Engineer: The target is an N-acetyltransferase domain-containing protein from Paraglaciecola: MIRNPVTIAPLVEEDIVAVQALTVKPFQEIFAGPSVDLLAGPEAGFSVHVIKKQGTVVGMFRVDTRFHFGLAFALADTPGIRSFIIDKNKQGQGLGTEASRMMPSYLRGIIPMARGVYMLVNVNNQGAYKSCFSGGWADTGEKYTLGHTGPQHILWMPLR

The starting minibinder is: MIEERLKRWKELSKEEILELLKELDPEVAEALRGVDASVFSDEDAERMVRMARVGLARGGSKNPHAFAGLLHIIYRKLR

Modelled complex:
């Protein structure tokens, strides 16, 4: 019914402080990593996107247009989500699920040539997995095991 | 029913599995049209069945993305 759904928008200068604070909190939940230091400047092939609820920054994610490089499971020219982070103090309110549900329409606008997008979620983070799955991410049924943080679910979100 | 046959997938050949998967959804049927089962390893077939069962649990054809994971496996192998 009526809610104040989350919104997603590109990072703008006005939000940098709030997003940076989110990325350094000791209790934040990282759905997909790695963490990022926004003060180090932009990183080629990445864009930063802000998740807000009622005007308040509640999360972020990065889109990596070079995600497929060196990943045998990945379709060519296919981006991925990195650094998907939700404010720990607002978890349990379904914000990861809400954000995931808003991603397809948002991402079609910013990566219109992509057939879909990947995200890697550590198998030890069952809460993040369940939130993303409930939010419409598809499980590919394959694990990525070459990362340094242990096995990760390979998730897929079709955009077309 | 399809769900019950998928639970018993080990009793099926890869060819039979592919034919069963085609019954799930028109997009899956199109993706597998003319595809030789030998393209898929045994591990691929197991993964495809598992993702098909996930898709059925997500509402099957009533959910437009229910079989997205299964389709990803297929598209990856056919590239």

How does it sit?

Analyst: Structures and outcomes here are computational estimates, and none has been measured. Binder helix 4 sets R47, R50 and M51 against target D139 to E142, while R58 hydrogen-bonds to the backbone of target F133 and W137. Binder H65 and A68 meet target P158. On helix 5, H72 hydrogen-bonds to target Y118, and R76 forms a salt bridge with target E142.

Engineer: What about the binder replacements A to K at position 31, H to N at 65 and L to E at 71?

Analyst: Only loop residue H65 has a steady partner, target P158. This variant ranks far better and becomes the incumbent, the base for further replacements. N65 just grazes that proline, while binder Y75 gains packing against target L75 and R115, hydrogen-bonding to the latter. Helix 5 may settle better, though no single replacement can be credited.

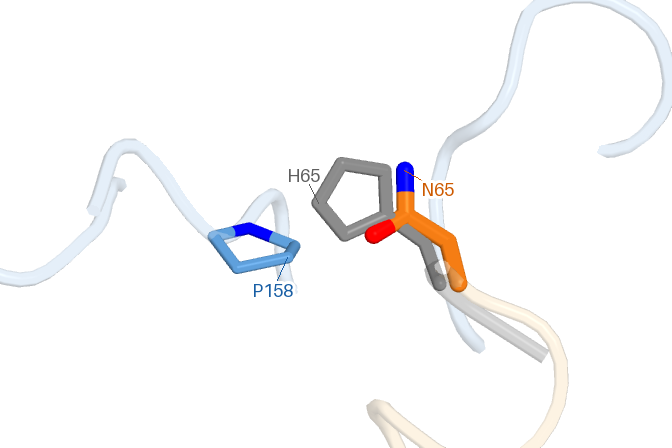
H to N at position 65 beside target P158, with the old side chain gray, the new orange and the target blue. These views use one predicted model apiece and draw its polar contacts as dashes; the text goes by what most predictions agree on, which may be fewer bonds.

Engineer: K to R at position 7, V to L at 35 and Y to K at 75?

Analyst: Only Y75 engages the target, at L75 and R115. The variant ranks worse. Lysine merely brushes target L75 and W156, probably a poor substitute for the ring's packing.

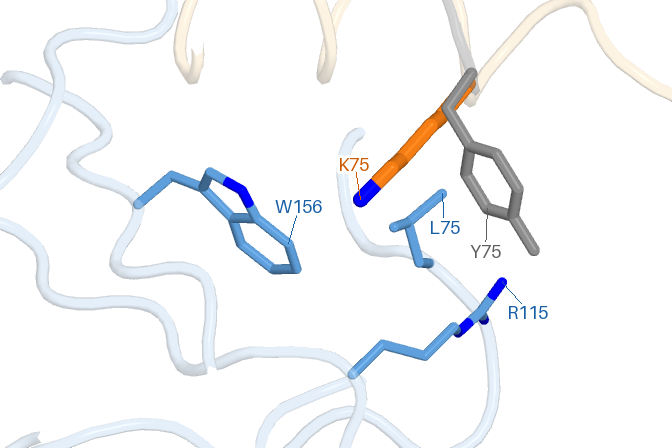
Y to K at position 75, with target L75, R115 and W156.

Engineer: R to M at position 47, R to F at 50 and Y to W at 75?

Analyst: Both arginines contact target G141, and Y75 meets target L75 and R115. Predicted affinity decreases sharply, with no reliable pose. Phenylalanine cannot supply R50's hydrogen bond, which may contribute.

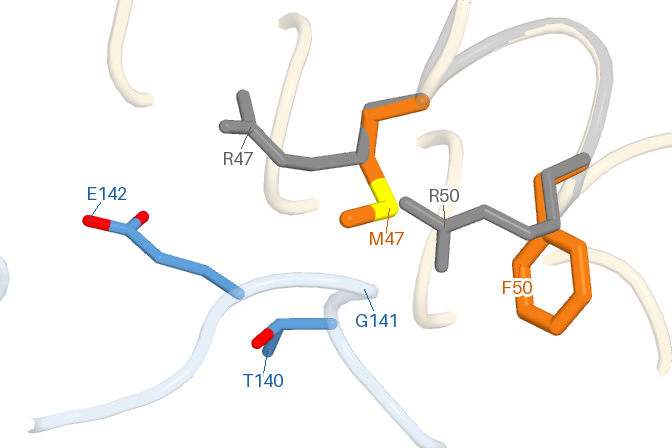
R to M at position 47 and R to F at 50, overlaid on the earlier pose, with target T140 to E142.

Engineer: R to L at position 50, I to A at 73 and R to Q at 76?

Analyst: R50 bonds to target G141, I73 grazes target T140, and R76 pairs with target E142. The set is predicted to destabilize the complex greatly. Placement is uncertain, plausibly because both arginines' polar interactions are forfeited.

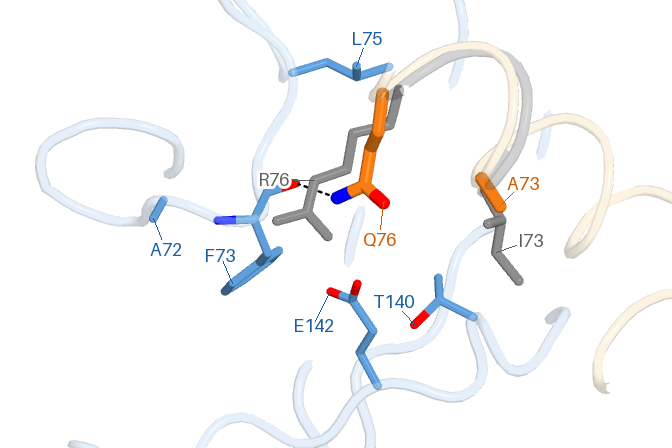
R to Q at position 76 and I to A at 73, with target F73, L75, T140 and E142.

Engineer: R to Q at position 47, R to I at 58 and H to A at 72?

Analyst: Their partners include target E142, F133 and Y118, respectively. This ranks far worse, without a dependable pose. Isoleucine cannot make R58's bonds to the target backbone, one possible cause among several.

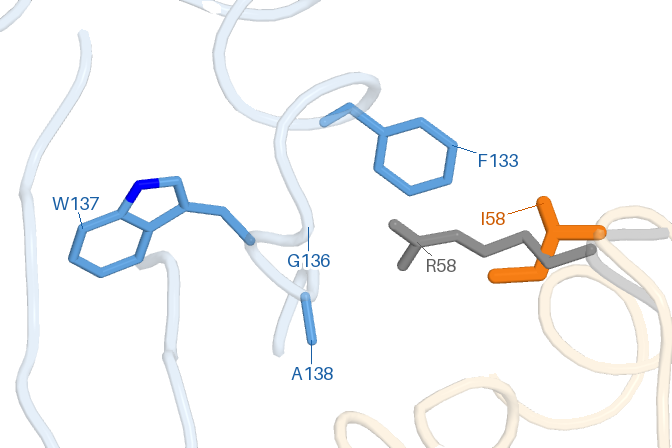
R to I at position 58, overlaid on the earlier pose, with target F133 and W137.

Engineer: M to Q at position 51, N to H at 65 and Y to D at 75?

Analyst: M51 covers target D139 to G141, N65 grazes target P158, and Y75 meets target L75 and R115. Predicted affinity decreases greatly, and no clear arrangement emerges. Polar groups at 51 and 75 may sacrifice nonpolar packing.

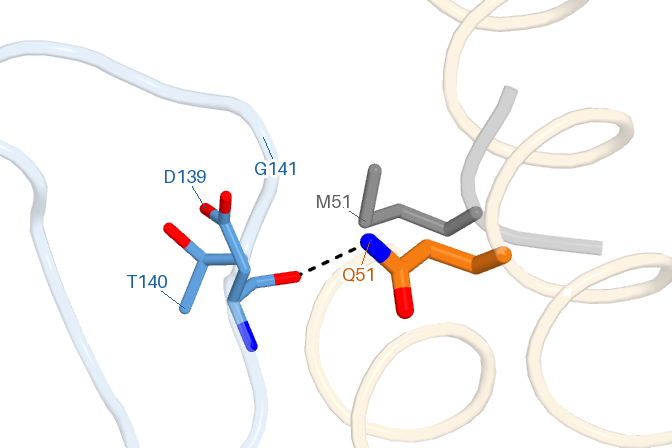
M to Q at position 51, with target D139 to G141.

Engineer: R to K at position 47, R to A at 58 and Y to F at 75?

Analyst: R47 lies against target G141 and E142, while R58 bonds to target F133 and W137, and Y75 to target R115. The variant ranks far worse and cannot be placed reliably. Removing hydrogen-bonding groups at 58 and 75 could be responsible.

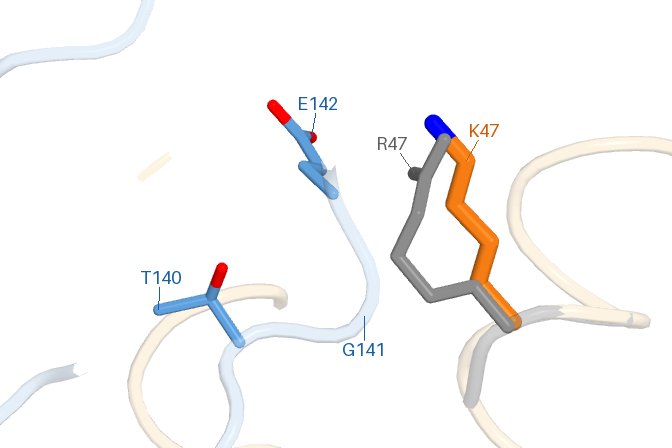
R to K at position 47, with target T140 to E142.

Engineer: M to N at position 51, A to Q at 68 and Y to V at 75?

Analyst: Their partners include target T140, P158 and L75, respectively. The combination is predicted to destabilize the complex severely. With the pose unresolved, lost packing is only a guess.

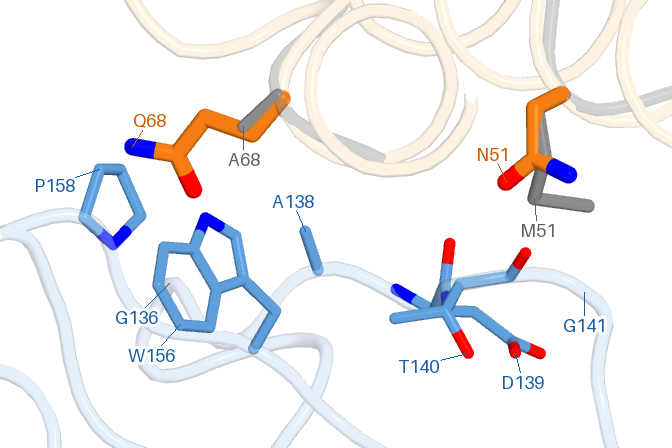
M to N at position 51 and A to Q at 68, overlaid on the earlier pose, with target T140 and P158.

Engineer: R to I at position 58, G to A at 69 and R to Y at 76?

Analyst: R58 bonds to target F133 and W137, G69 skims target A138 to T140, and R76 bonds to target F73 and E142. This ranks far worse, with no trustworthy pose, perhaps from losing polar anchors on both helices.

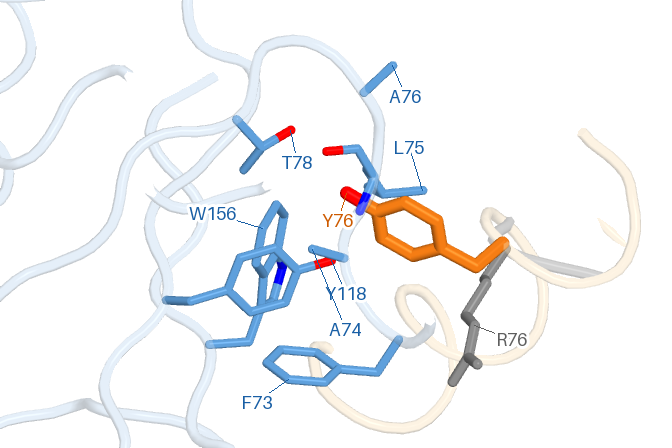
R to Y at position 76, overlaid on the earlier pose, with target F73, L75 and Y118.

Engineer: A to V at position 45, M to I at 51 and I to L at 73?

Analyst: A45 has no steady partner, M51 covers target D139 to G141, and I73 grazes target T140. Predicted affinity increases, making this the incumbent. I51 rests on target T140 and G141. Binder R58 gives up its backbone bonds and reaches target Y129, while binder N63 now bonds to the backbone of target F133. That rearrangement may help, but its cause is not isolated.

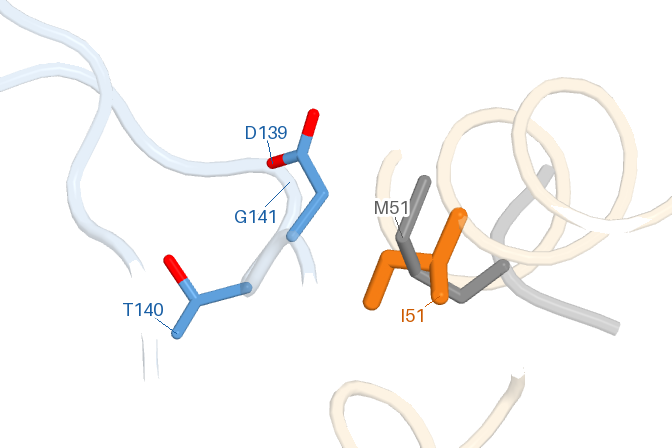
M to I at position 51, with target D139 to G141.

Engineer: V to A at position 45, I to M at 51 and N to H at 65?

Analyst: V45 lacks steady contacts, I51 meets target T140 and G141, and N65 now bonds to the backbone of target G136. These reversions rank far worse. H65 touches only target P158, and binder N63 loses target F133, although R58 regains its backbone bonds. Asparagine may support the loop better.

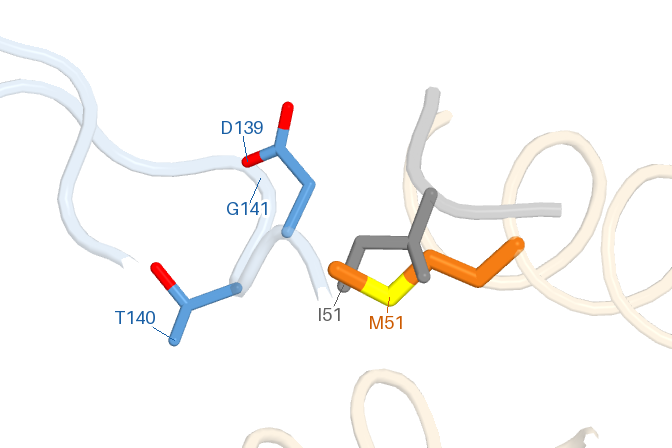
I to M at position 51, with target D139 to G141.

Engineer: R to E at position 33, V to I at 39 and G to V at 69?

Analyst: Only G69, on helix 5, approaches the target, at A138 to T140. Predicted affinity decreases steeply, and placement is unreliable. Valine may need room that glycine does not.

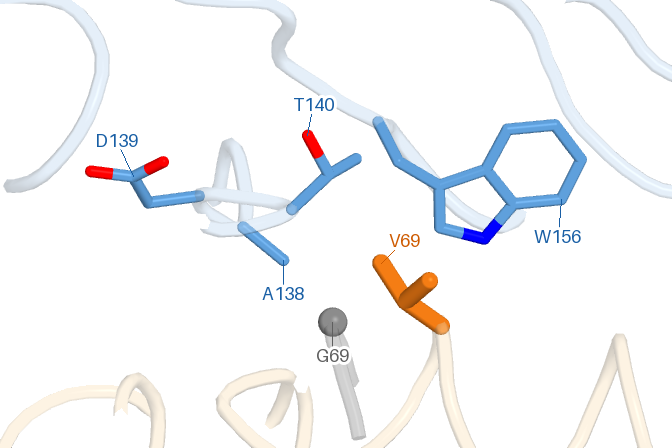
G to V at position 69, with target A138 to T140 and W156.

Engineer: K to R at position 14, R to E at 33 and G to V at 69?

Analyst: Again only G69 brushes the target. This ranks far worse, lacking a credible pose. Either repeated replacement could be responsible.

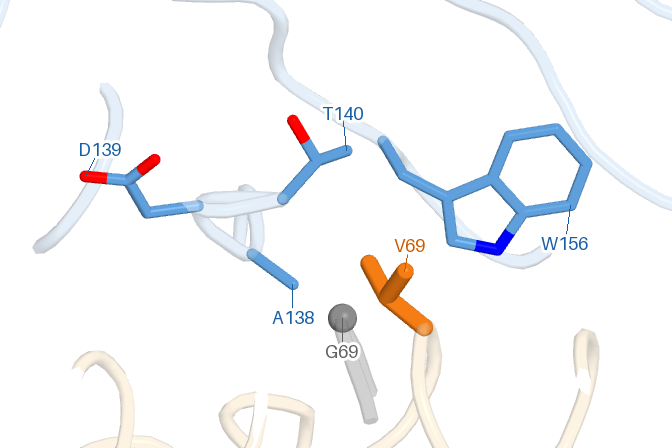
G to V at position 69, near target A138 to T140 and W156.

Engineer: K to R at position 14, V to I at 39 and G to V at 69?

Analyst: K14 and V39 have no steady partners, and G69 skims the same target stretch. The set is predicted to destabilize the complex greatly. V69 presses against target A138, T140 and W156, while binder R47 and I51 lose target G141. The added bulk seems to displace helix 4.

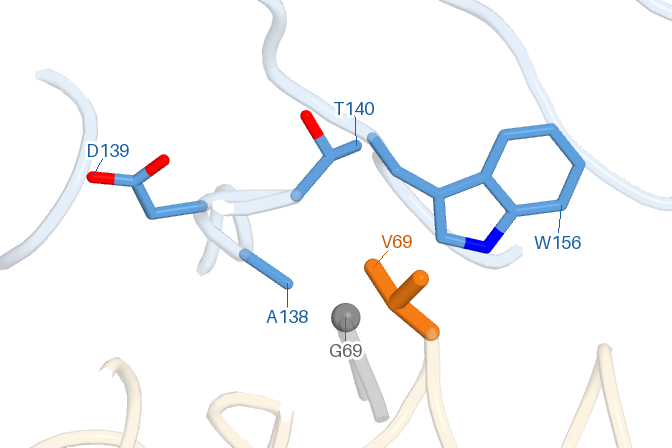
G to V at position 69, beside target A138 to T140 and W156.

Engineer: R to E at position 33, D to E at 44 and G to V at 69?

Analyst: G69 alone reaches the target. The variant ranks far worse, its pose uncertain. Valine is never tested alone, but as the common thread among these variants it is the likeliest cause.

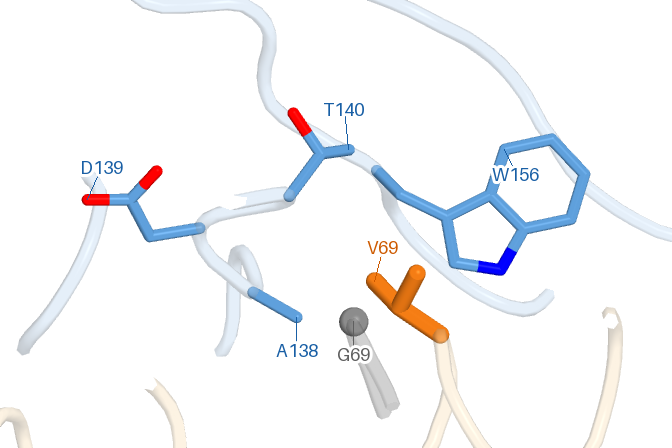
Target A138 to T140 and W156 around G to V at position 69.

Engineer: R to L at position 58, S to A at 61 and H to P at 72?

Analyst: R58 lies along target Y129, K130 and F133, S61 has no steady partner, and H72 meets target L75, Y118 and W156. Predicted affinity is about unchanged, so the incumbent stays. L58 keeps target Y129 and F133, and P72 keeps target L75 and W156. Binder E71 gains a hydrogen bond to target W156, perhaps offsetting the lost bond to target Y118 and binder R76's lost salt bridge.

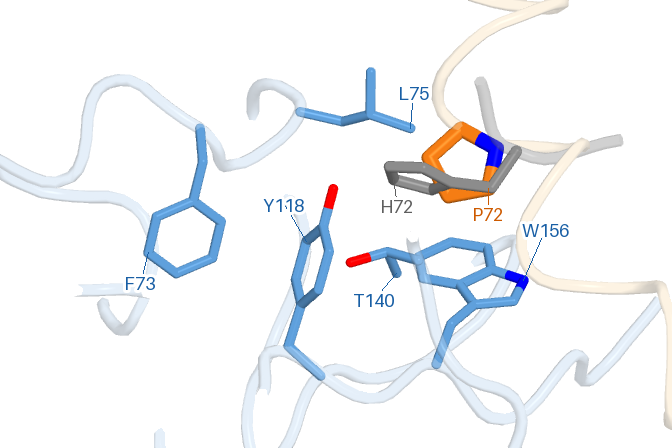
H to P at position 72, with target L75, Y118 and W156.

Engineer: N to W at position 63, A to M at 68 and Y to F at 75?

Analyst: N63 bonds to the backbone of target F133 and W137, A68 meets target P158, and Y75 meets target L75 and R115. This ranks far worse. M68 and F75 keep those partners, while W63 lies against target F133 and S134. Binder N65 takes over the backbone bonds but loses its own to target G136, suggesting a costly loop shift.

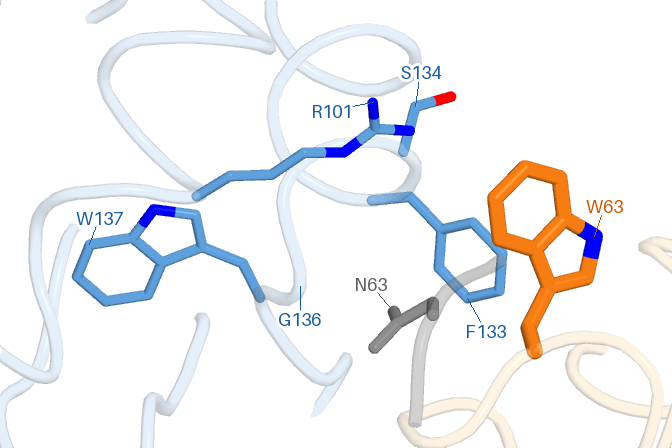
N to W at position 63, with target F133, S134, G136 and W137.

Engineer: A to E at position 29, R to E at 47 and Y to K at 75?

Analyst: A29 lacks steady contacts, R47 meets target G141 and E142, and Y75 meets target L75 and R115. Predicted affinity decreases sharply. E47 hardly reaches its partners, and K75 sits near target R115. Like charges probably repel at both sites.

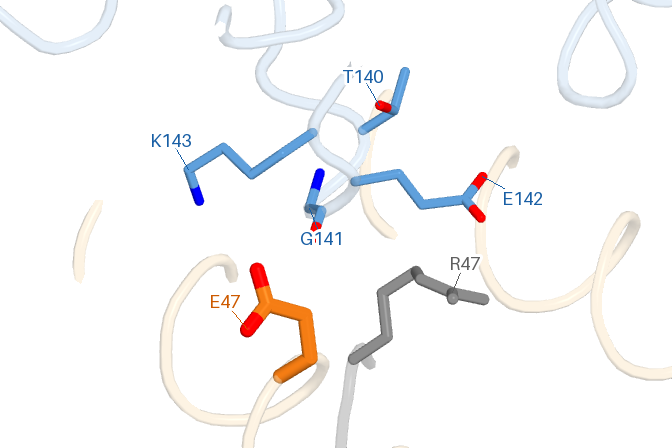
R to E at position 47, with target T140 to K143.

Engineer: R to I at position 47, N to L at 65 and R to I at 76?

Analyst: Both arginines contact target E142, and N65 bonds to target G136. The variant is predicted to destabilize the complex greatly, leaving no convincing pose. Aliphatic side chains presumably cannot replace those polar interactions.

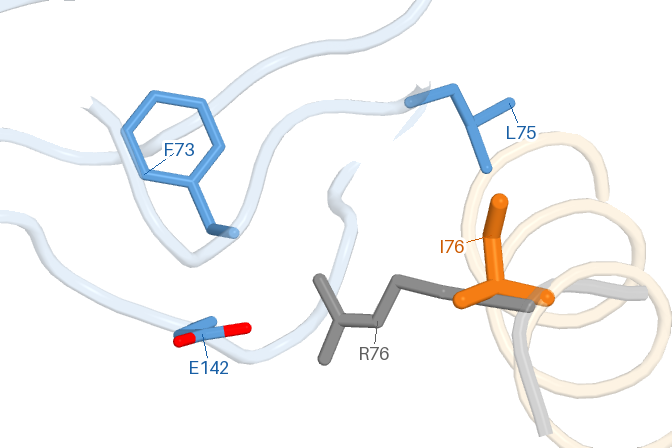
R to I at position 76, overlaid on the earlier pose, with target F73, L75 and E142.

Engineer: Which design ranks best overall?

Analyst: The incumbent, which ranks far better than the start: MIEERLKRWKELSKEEILELLKELDPEVAEKLRGVDASVFSDEDVERMVRIARVGLARGGSKNPNAFAGLEHLIYRKLR

It carries K31, V45, I51, N65, E71 and L73, and its interface is confidently predicted.

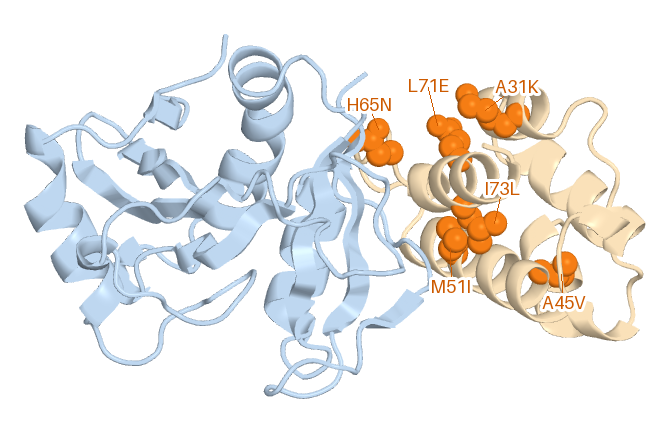
The final complex, with the target pale blue, the binder pale orange and side chains differing from the start as orange spheres.

Engineer: What does this target want from a binder?

Analyst: Replacements come in groups, so individual preferences are inferred. The predictions favor binder arginines at 47, 50 and 76 around target G141 and E142, with nonpolar isoleucine at 51 over target T140. They favor asparagines at 63 and 65 to bond with the target backbone at F133, G136 and W137, alanine at 68 against target P158, and tyrosine at 75 across target L75 and R115. Binder positions 58 and 72 supply packing and, in the incumbent, tolerate leucine and proline together. The predictions disfavor bulk at binder positions 63 and 69, charge at 75, an acid at 47, and exchanging several polar anchors for hydrophobic side chains.